A helical protein surface that mixes hydrophobic side chains with lysine and arginine poses a double problem for an antibody. The loops must cover the nonpolar patches closely without burying a charge that has no partner. The target here was a bacteriocin immunity protein from Lactiplantibacillus, possibly a single domain of it, and the binder was an antibody Fv.

Target: MFLKSKRPAILNQVGDLVQNSTISPAERQLLLAAQKGLASGHYDEQVAQQLKRQLSVLAMNRHLTPAMTSFFIELSRQYLGYGQRGMVSLW

Starting design: VH: EVQLVESGGGVVQPGGSLRLSCAVSGFSISDYSMHWVRQAPGKGLDWVSLINKDGSEKYYADSVKGRFTISRDSSKNSLYLQMNSLRTEDTALYYCAKDGSETSRLTFFWLDIWGQGTMVTVSS VL: DIQMTQSPSSLSASVGDRVTITCRASQSVGDGLNWYQQKPGKAPKLLIYVAVLQQSGVPSRFSGSGSGTDFTLTISSLQPEDFATYYCQQTSTSPSTFGPGTKVDIK

Predicted complex (target, then binder):
Amino acid sequence: MFLKSKRPAILNQVGDLVQNSTISPAERQLLLAAQKGLASGHYDEQVAQQLKRQLSVLAMNRHLTPAMTSFFIELSRQYLGYGQRGMVSLW
Amino acid sequence: EVQLVESGGGVVQPGGSLRLSCAVSGFSISDYSMHWVRQAPGKGLDWVSLINKDGSEKYYADSVKGRFTISRDSSKNSLYLQMNSLRTEDTALYYCAKDGSETSRLTFFWLDIWGQGTMVTVSS
Amino acid sequence: DIQMTQSPSSLSASVGDRVTITCRASQSVGDGLNWYQQKPGKAPKLLIYVAVLQQSGVPSRFSGSGSGTDFTLTISSLQPEDFATYYCQQTSTSPSTFGPGTKVDIK
Repeated sequence: MFLKSKRPAILNQVGDLVQNSTISPAERQLLLAAQKGLASGHYDEQVAQQLKRQLSVLAMNRHLTPAMTSFFIELSRQYLGYGQRGMVSLW
Repeated sequence: EVQLVESGGGVVQPGGSLRLSCAVSGFSISDYSMHWVRQAPGKGLDWVSLINKDGSEKYYADSVKGRFTISRDSSKNSLYLQMNSLRTEDTALYYCAKDGSETSRLTFFWLDIWGQGTMVTVSS
Repeated sequence: DIQMTQSPSSLSASVGDRVTITCRASQSVGDGLNWYQQKPGKAPKLLIYVAVLQQSGVPSRFSGSGSGTDFTLTISSLQPEDFATYYCQQTSTSPSTFGPGTKVDIK
């Protein structure tokens, strides 16, 4: 078993991405909701899984912008599924 | 234009050796992890090996570990697979493939560019 | 190792049909799942990566969905050039493993 996960920089990027002028209004709304969830004390994994699910819908419809695509990939890498985190430091 | 061209396949007897080459053009092999994947005739895809982009780590499927060695030569922009102690179950079309994930990681990758393969037949 | 299964193993369809192919992992792979298309005598071609992202140049009729253990590739309106075998691949756990393939044939 590798090091226990802590909040990685990826979720800290939510605030920066909200300010990014290249993302869509739909993407910004999802980030604002995630930011609010983190500020309200919701667990990182719950916020991350919800955000992943919502971004997946945009991705399936080809509505992710490049900045959000990069964010989605890293979010997916770090949060592999419900109740399980990615082992980024493993490799 | 990006191309991966495999060569070095052939017919060998069990216990023999072959060295496969993959000539890469259109990108530097130092910038991406590189993989070998094989496909037995009429069968599915079988991951074989990778070398990460900085060349520090090499990994192998259990079925080939100890018998196959992945390597590269950055000056020739080429990937290699040395195959020793070949068995009949190693008979397959061998592809080289580029990792699209742009990381040195062993997991969470996708193979975005493939060669056309080189056929290895191991038979008595 | 994570075992990957695909359903159906083969199907026959007509041009214009909506085609759905499923892939199931023996344990969770998160979003670490890719889809490839392979035509006879050709190398595999990446269609979908990270479960839902379309590779550049892939027609919009191809989409991926799912997370965890259950994944779907959908072709919204089958075209003549889409008759091929489709493979899923998990990359979340080493060694990476492919599904056995789903052959899509002309009806």

All structures were computed, and each change in binding reflects a model's rating of the predicted interface rather than a measurement. Residues marked HC or LC belong to the binder's heavy or light chain, numbered sequentially along each, and unmarked residues belong to the target. Each candidate was made from the best design so far, called the working design.

## Candidate 1

Engineered into the starting design, HC Thr107Glu/LC Gln54Leu was predicted to loosen binding greatly. HC Thr107, in CDR-H3, had made no steady contact, whereas LC Gln54, in CDR-L2, had hydrogen-bonded to the Ala59 backbone and rested against Arg62. A leucine side chain cannot form that bond, a plausible cost, although the variant had no reliable pose to inspect.

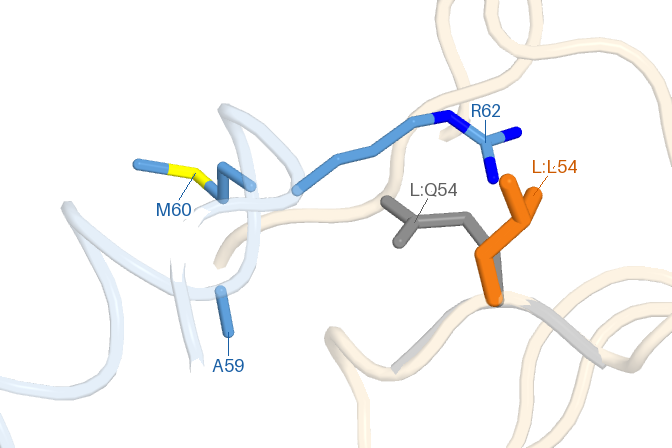
LC Gln54Leu beside Ala59, Met60 and Arg62, with the old side chain gray, the new one orange and target residues blue. The close-ups each come from a single predicted structure, whose polar contacts are dashed; only those that persist from model to model count as bonds in the text.

## Candidate 2

HC Thr103Ala/HC Phe108Ser shifted predicted binding very unfavorably. Within CDR-H3, HC Thr103 had only grazed Arg77, but HC Phe108 had lain against Ser76 and Arg77. No dependable pose emerged. Serine, being small and polar, probably could not replace the ring's packing.

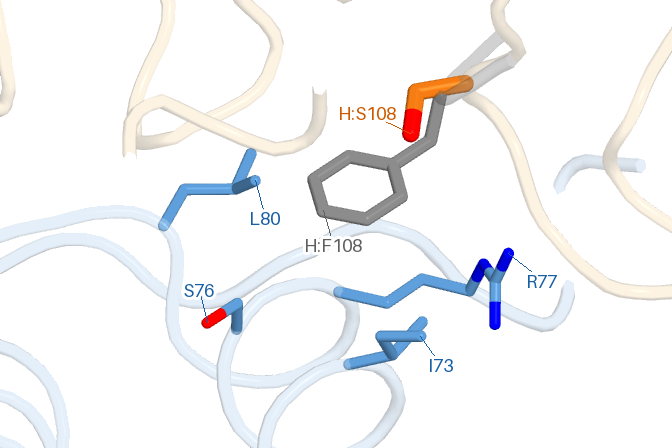
HC Phe108Ser with Ile73, Ser76, Arg77 and Leu80.

## Candidate 3

Against the working design, HC Glu102Lys/LC Leu53Ile was predicted to give a far poorer binder. HC Glu102, in CDR-H3, had no steady partner, while LC Leu53, in CDR-L2, had nestled against Thr69, Phe72 and Ile73. The variant could not be placed confidently. Either isoleucine's branching near the backbone or the charge reversal near a basic surface might have been responsible.

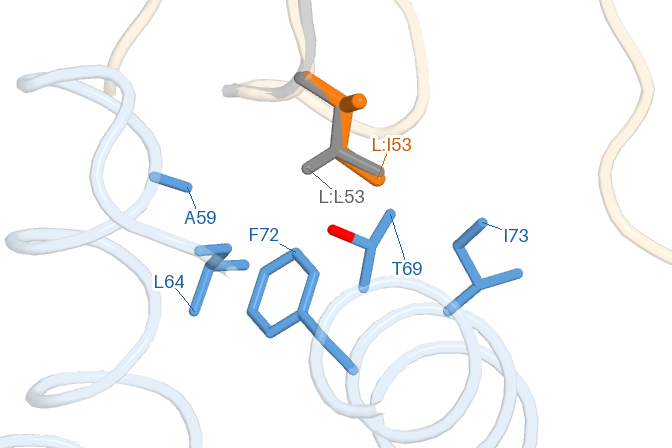
LC Leu53Ile with Ala59, Leu64, Thr69, Phe72 and Ile73.

## Candidate 4

Predicted binding under HC Phe108Leu/LC Ser28Gln was improved. The pose shifted, and HC Leu108 kept the packing on Ser76 and Arg77 while adding a hydrogen bond from its backbone to Arg77. In CDR-L1, LC Gln28 merely brushed Gln84, as serine had. A more compact hydrophobe may have let CDR-H3 settle closer, though neither swap was tested alone. This candidate became the working design.

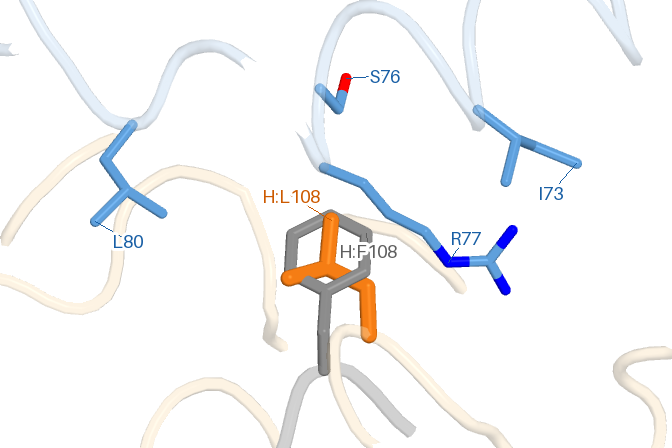
HC Phe108Leu with Ile73, Ser76, Arg77 and Leu80.

## Candidate 5

HC Glu57Trp/LC Gly30Leu/LC Asp31Tyr left a much weaker binder in the model. HC Glu57, in CDR-H2, had lacked steady contacts, and LC Gly30, in CDR-L1, had just reached Leu80. LC Asp31, however, had formed a salt bridge with Lys52 and a hydrogen bond with Ser76. Replacing its charge with a bulky ring was a likely reason that no reliable pose remained.

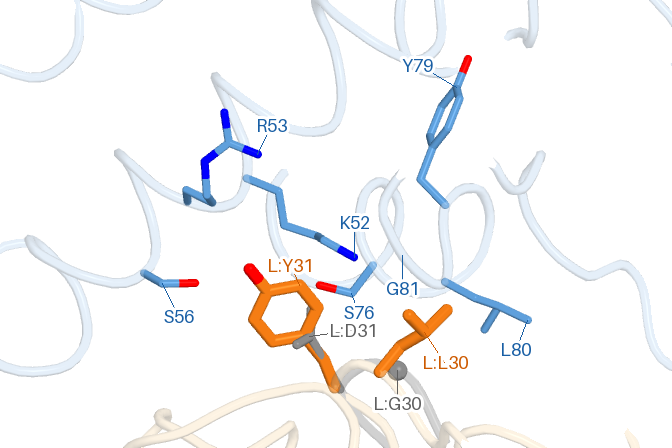
LC Asp31Tyr and LC Gly30Leu with Lys52, Ser76, Tyr79 and Leu80.

## Candidate 6

Engineered into the working design, HC Thr103Asn/HC Leu106Phe/LC Asp31Glu was predicted to tighten binding. LC Glu31 retained the Lys52 salt bridge and the packing on Ser76, gave up the Ser76 hydrogen bond, and now also lay against Lys52. In CDR-H3, HC Asn103 still only grazed Arg77, and HC Phe106, like the leucine, found no steady partner. The longer acid may have suited the lysine better, but the pose also shifted and no swap was isolated. All three were carried forward.

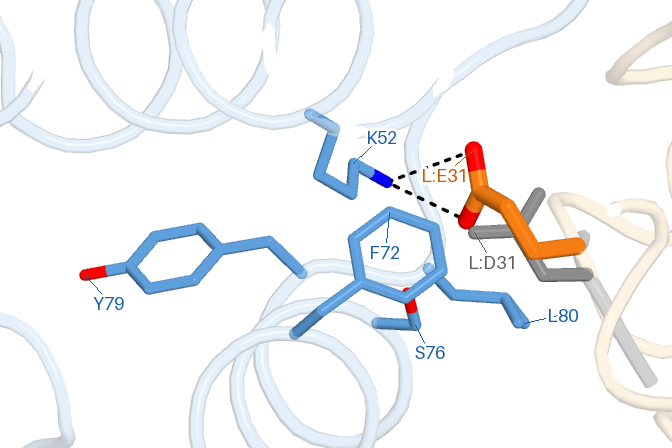
LC Asp31Glu with Lys52, Phe72, Ser76, Tyr79 and Leu80.

## Candidate 7

HC Ser104Ile/HC Arg105Thr/LC Gly30Ala left predicted binding about where it was. In the working design, HC Arg105 of CDR-H3 had formed a salt bridge with Glu74 but also pressed against the like-charged Arg7. Threonine gave up both and packed on Arg77, so attraction and repulsion perhaps canceled. HC 104 made no steady contact either way. LC Ala30 gained packing on Leu80, while LC Glu31 lost its packing on Ser76. The swaps were not kept.

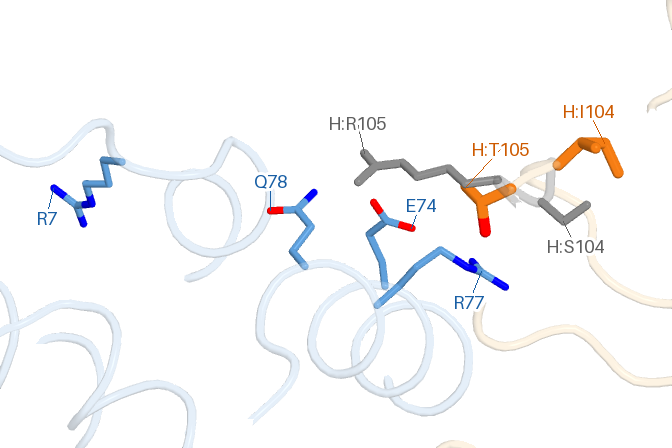
HC Arg105Thr and HC Ser104Ile with Arg7, Glu74, Arg77 and Gln78.

## Candidate 8

Against the working design, HC Leu108Trp/LC Val50Met was predicted to give a much poorer binder. HC Leu108 had fitted against Ser76 and Arg77, and LC Val50, in CDR-L2, against Phe72. Both replacements were hydrophobic but larger, so crowding may explain the lack of a credible pose.

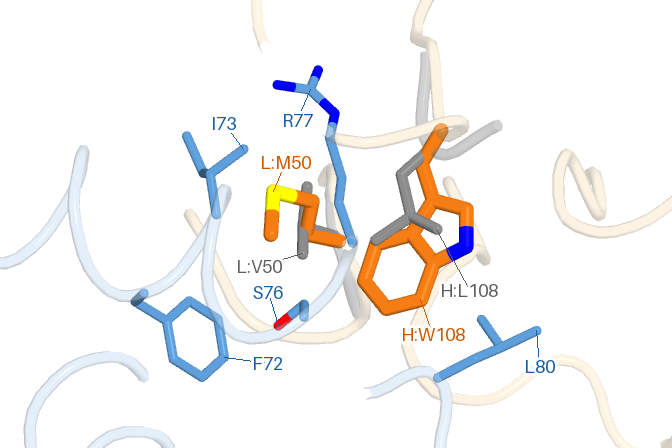
HC Leu108Trp and LC Val50Met with Phe72, Ile73, Ser76, Arg77 and Leu80.

## Candidate 9

Predicted binding under HC Ser101Arg/HC Asn103Lys was severely impaired. Both original CDR-H3 residues had lightly touched Arg77. HC Arg101 now brought a positive charge close to it, and HC Lys103 held no steady contact. The pose shifted, bringing HC Thr107 and LC Ser94 onto Trp91. Repulsion plausibly contributed, although neutral replacements at HC 101 would be needed to judge whether charge was the whole story.

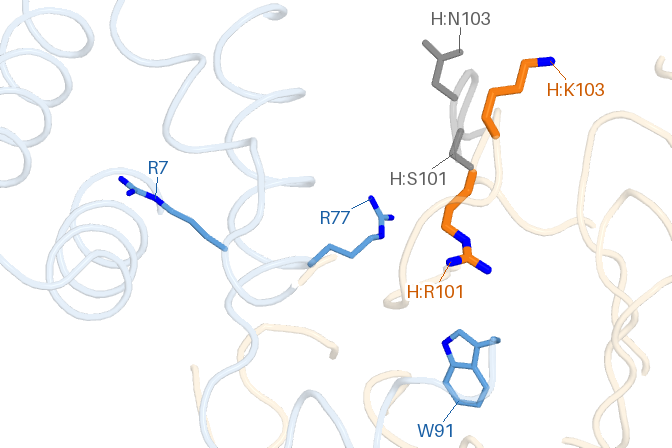
HC Ser101Arg and HC Asn103Lys with Arg7, Arg77 and Trp91.

## Candidate 10

HC Ser104Asp/HC Thr107Glu left an about equally good binder in the model. HC Glu107 formed a salt bridge with Arg7 and packed on Arg77, which threonine had only skimmed, while HC 104 remained without a steady partner. An exposed salt bridge may barely repay the cost of shedding water. The tolerance of HC Glu107 here pointed toward LC Gln54Leu as the liability in candidate 1, though the backgrounds differed. The working design was unchanged.

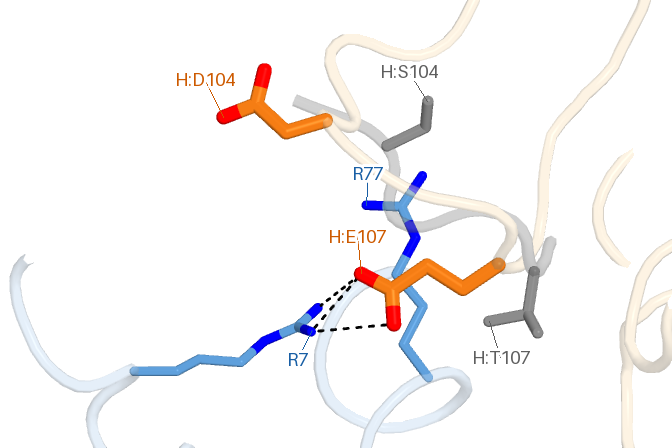
HC Thr107Glu and HC Ser104Asp with Arg7 and Arg77.

## Candidate 11

Engineered into the working design, LC Val50Gln/LC Val52Gln was predicted to loosen binding sharply. Both CDR-L2 valines had packed on Phe72, and LC Val52 also on Ser56, Ala59 and Met60. The model found no convincing pose. Longer, polar amides presumably suited this largely nonpolar patch poorly.

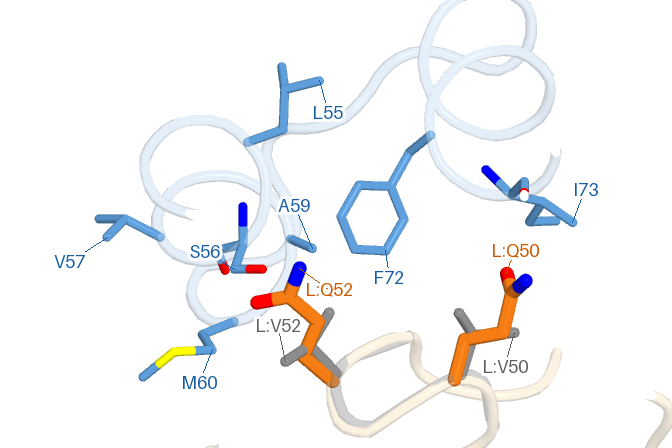
LC Val52Gln and LC Val50Gln with Ser56, Ala59, Met60, Phe72 and Ile73.

## Candidate 12

HC Ser101Asn/LC Leu53Phe moved predicted binding strongly in the unfavorable direction. LC Phe53 kept Thr69 and Phe72 but exchanged Ile73 for Ala59 and Leu64, and HC Asn101 grazed Ile73 instead of Arg77. In the shifted pose, HC Leu108 lost its Ser76 packing and Arg77 hydrogen bond, and LC Val52 lost Ser56. HC Trp47, HC Leu50 and HC Tyr59 met Trp91. The larger ring may have levered the binder out of place.

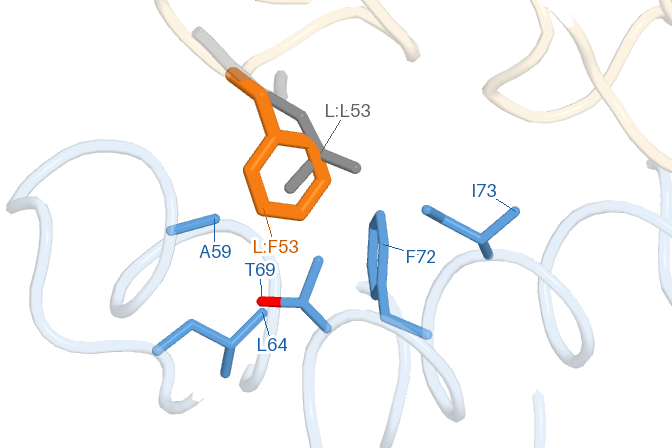
LC Leu53Phe with Ala59, Leu64, Thr69, Phe72 and Ile73.

## Candidate 13

Against the working design, HC Ser101Lys/LC Gln28Asn was predicted to give a far poorer binder. In the pose adopted with candidate 6, LC Gln28 had packed on Gly81 and Tyr82 and hydrogen-bonded to their backbone. Asparagine may have been too short to reach, while lysine replaced a serine that had bordered the positive Arg77. Without a trustworthy pose, the causes could not be separated.

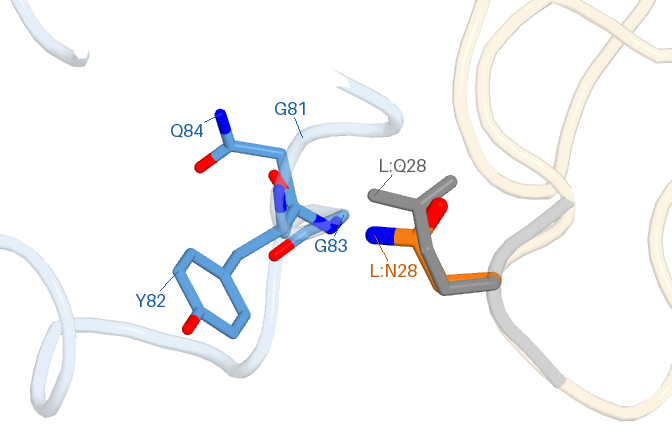
LC Gln28Asn with Gly81, Tyr82, Gly83 and Gln84.

## Candidate 14

Predicted binding under LC Leu53Asn/LC Gln54Asp/LC Ser92Thr was greatly impaired. LC Ser92, in CDR-L3, had scarcely met Leu80, so the CDR-L2 swaps were the likelier reason that no firm pose was found. Asparagine put a polar group where leucine had covered Thr69, Phe72 and Ile73. Aspartate, though complementary in charge to Arg62, lacked glutamine's reach and its ability to donate a hydrogen bond, which may have mattered at Ala59.

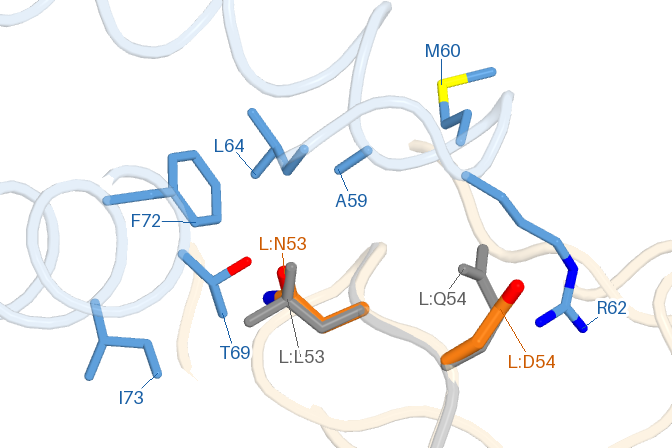
LC Leu53Asn and LC Gln54Asp with Ala59, Arg62, Thr69, Phe72 and Ile73.

## Candidate 15

LC Gly30Pro/LC Leu53Ala/LC Ser92Gly left a much weaker binder in the model. LC Gly30 and LC Ser92 had each only brushed Leu80, but their replacements could have altered loop flexibility. Alanine was probably too small to fill leucine's place against Thr69, Phe72 and Ile73. The pose was too uncertain to confirm either idea.

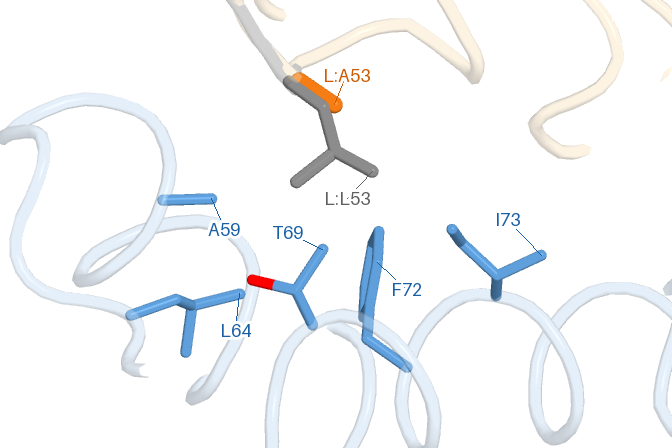
LC Leu53Ala with Ala59, Leu64, Thr69, Phe72 and Ile73.

## Candidate 16

Engineered into the working design, HC Ser101Gly/HC Asn103Lys/LC Gly30Phe was predicted to loosen binding greatly. LC Phe30 packed on Leu80 and Gly81, where glycine had only skimmed Leu80. HC Gly101 still grazed Arg77, but HC Lys103 lost that touch. The pose shifted, again setting HC Trp47, HC Leu50 and HC Tyr59 on Trp91. These contacts did not readily explain the decline.

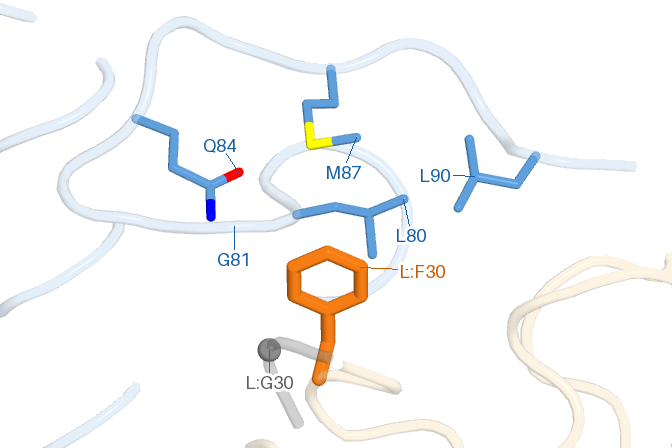
LC Gly30Phe with Leu80, Gly81, Gln84, Met87 and Leu90.

## What the target asked of a binder

Candidate 6 was the best design overall, with a confidently modelled interface and better predicted binding than the start. It carried HC Thr103Asn/HC Leu106Phe/HC Phe108Leu and LC Ser28Gln/LC Asp31Glu.

Final design: VH: EVQLVESGGGVVQPGGSLRLSCAVSGFSISDYSMHWVRQAPGKGLDWVSLINKDGSEKYYADSVKGRFTISRDSSKNSLYLQMNSLRTEDTALYYCAKDGSENSRFTLFWLDIWGQGTMVTVSS VL: DIQMTQSPSSLSASVGDRVTITCRASQQVGEGLNWYQQKPGKAPKLLIYVAVLQQSGVPSRFSGSGSGTDFTLTISSLQPEDFATYYCQQTSTSPSTFGPGTKVDIK

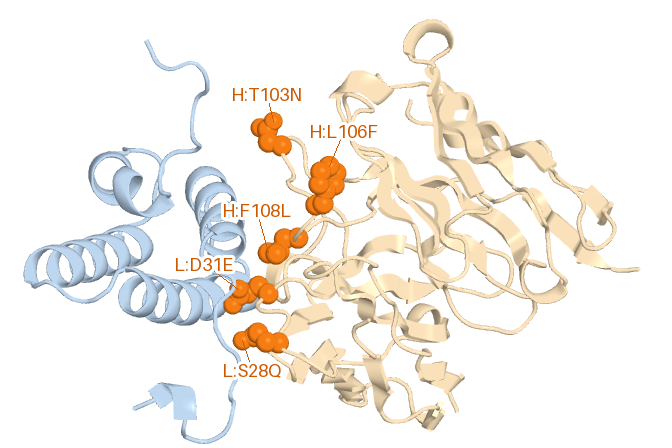
The final complex, with the target pale blue, the binder pale orange and side chains that differ from the start as orange spheres.

The predictions favored closely fitted aliphatic residues at the center: LC Val50, LC Val52 and LC Leu53 around Phe72, and HC Leu108 on Ser76 and Arg77, with the aromatic HC Trp110 covering Ile73. At the edges they favored an acid at LC 31 for Lys52, and glutamines at LC 28 and LC 54 to reach target backbone. The framework residues LC Pro59, LC Ser60 and LC Ser65 added contacts with Arg62 and Met60. HC 104, 105 and 107 tolerated change without a predicted gain.

Since swaps always came in groups, the cautions were inferences. The predictions disfavored changing the size, shape or polarity of the CDR-L2 hydrophobes, placing serine or tryptophan at HC 108, and putting anything larger than alanine at LC 30. They also argued against adding positive charge at HC 101 to 103, near Arg77, and every candidate that replaced HC Ser101 fared poorly, even with a neutral residue. New contacts with Trp91 appeared only alongside much weaker predicted binding.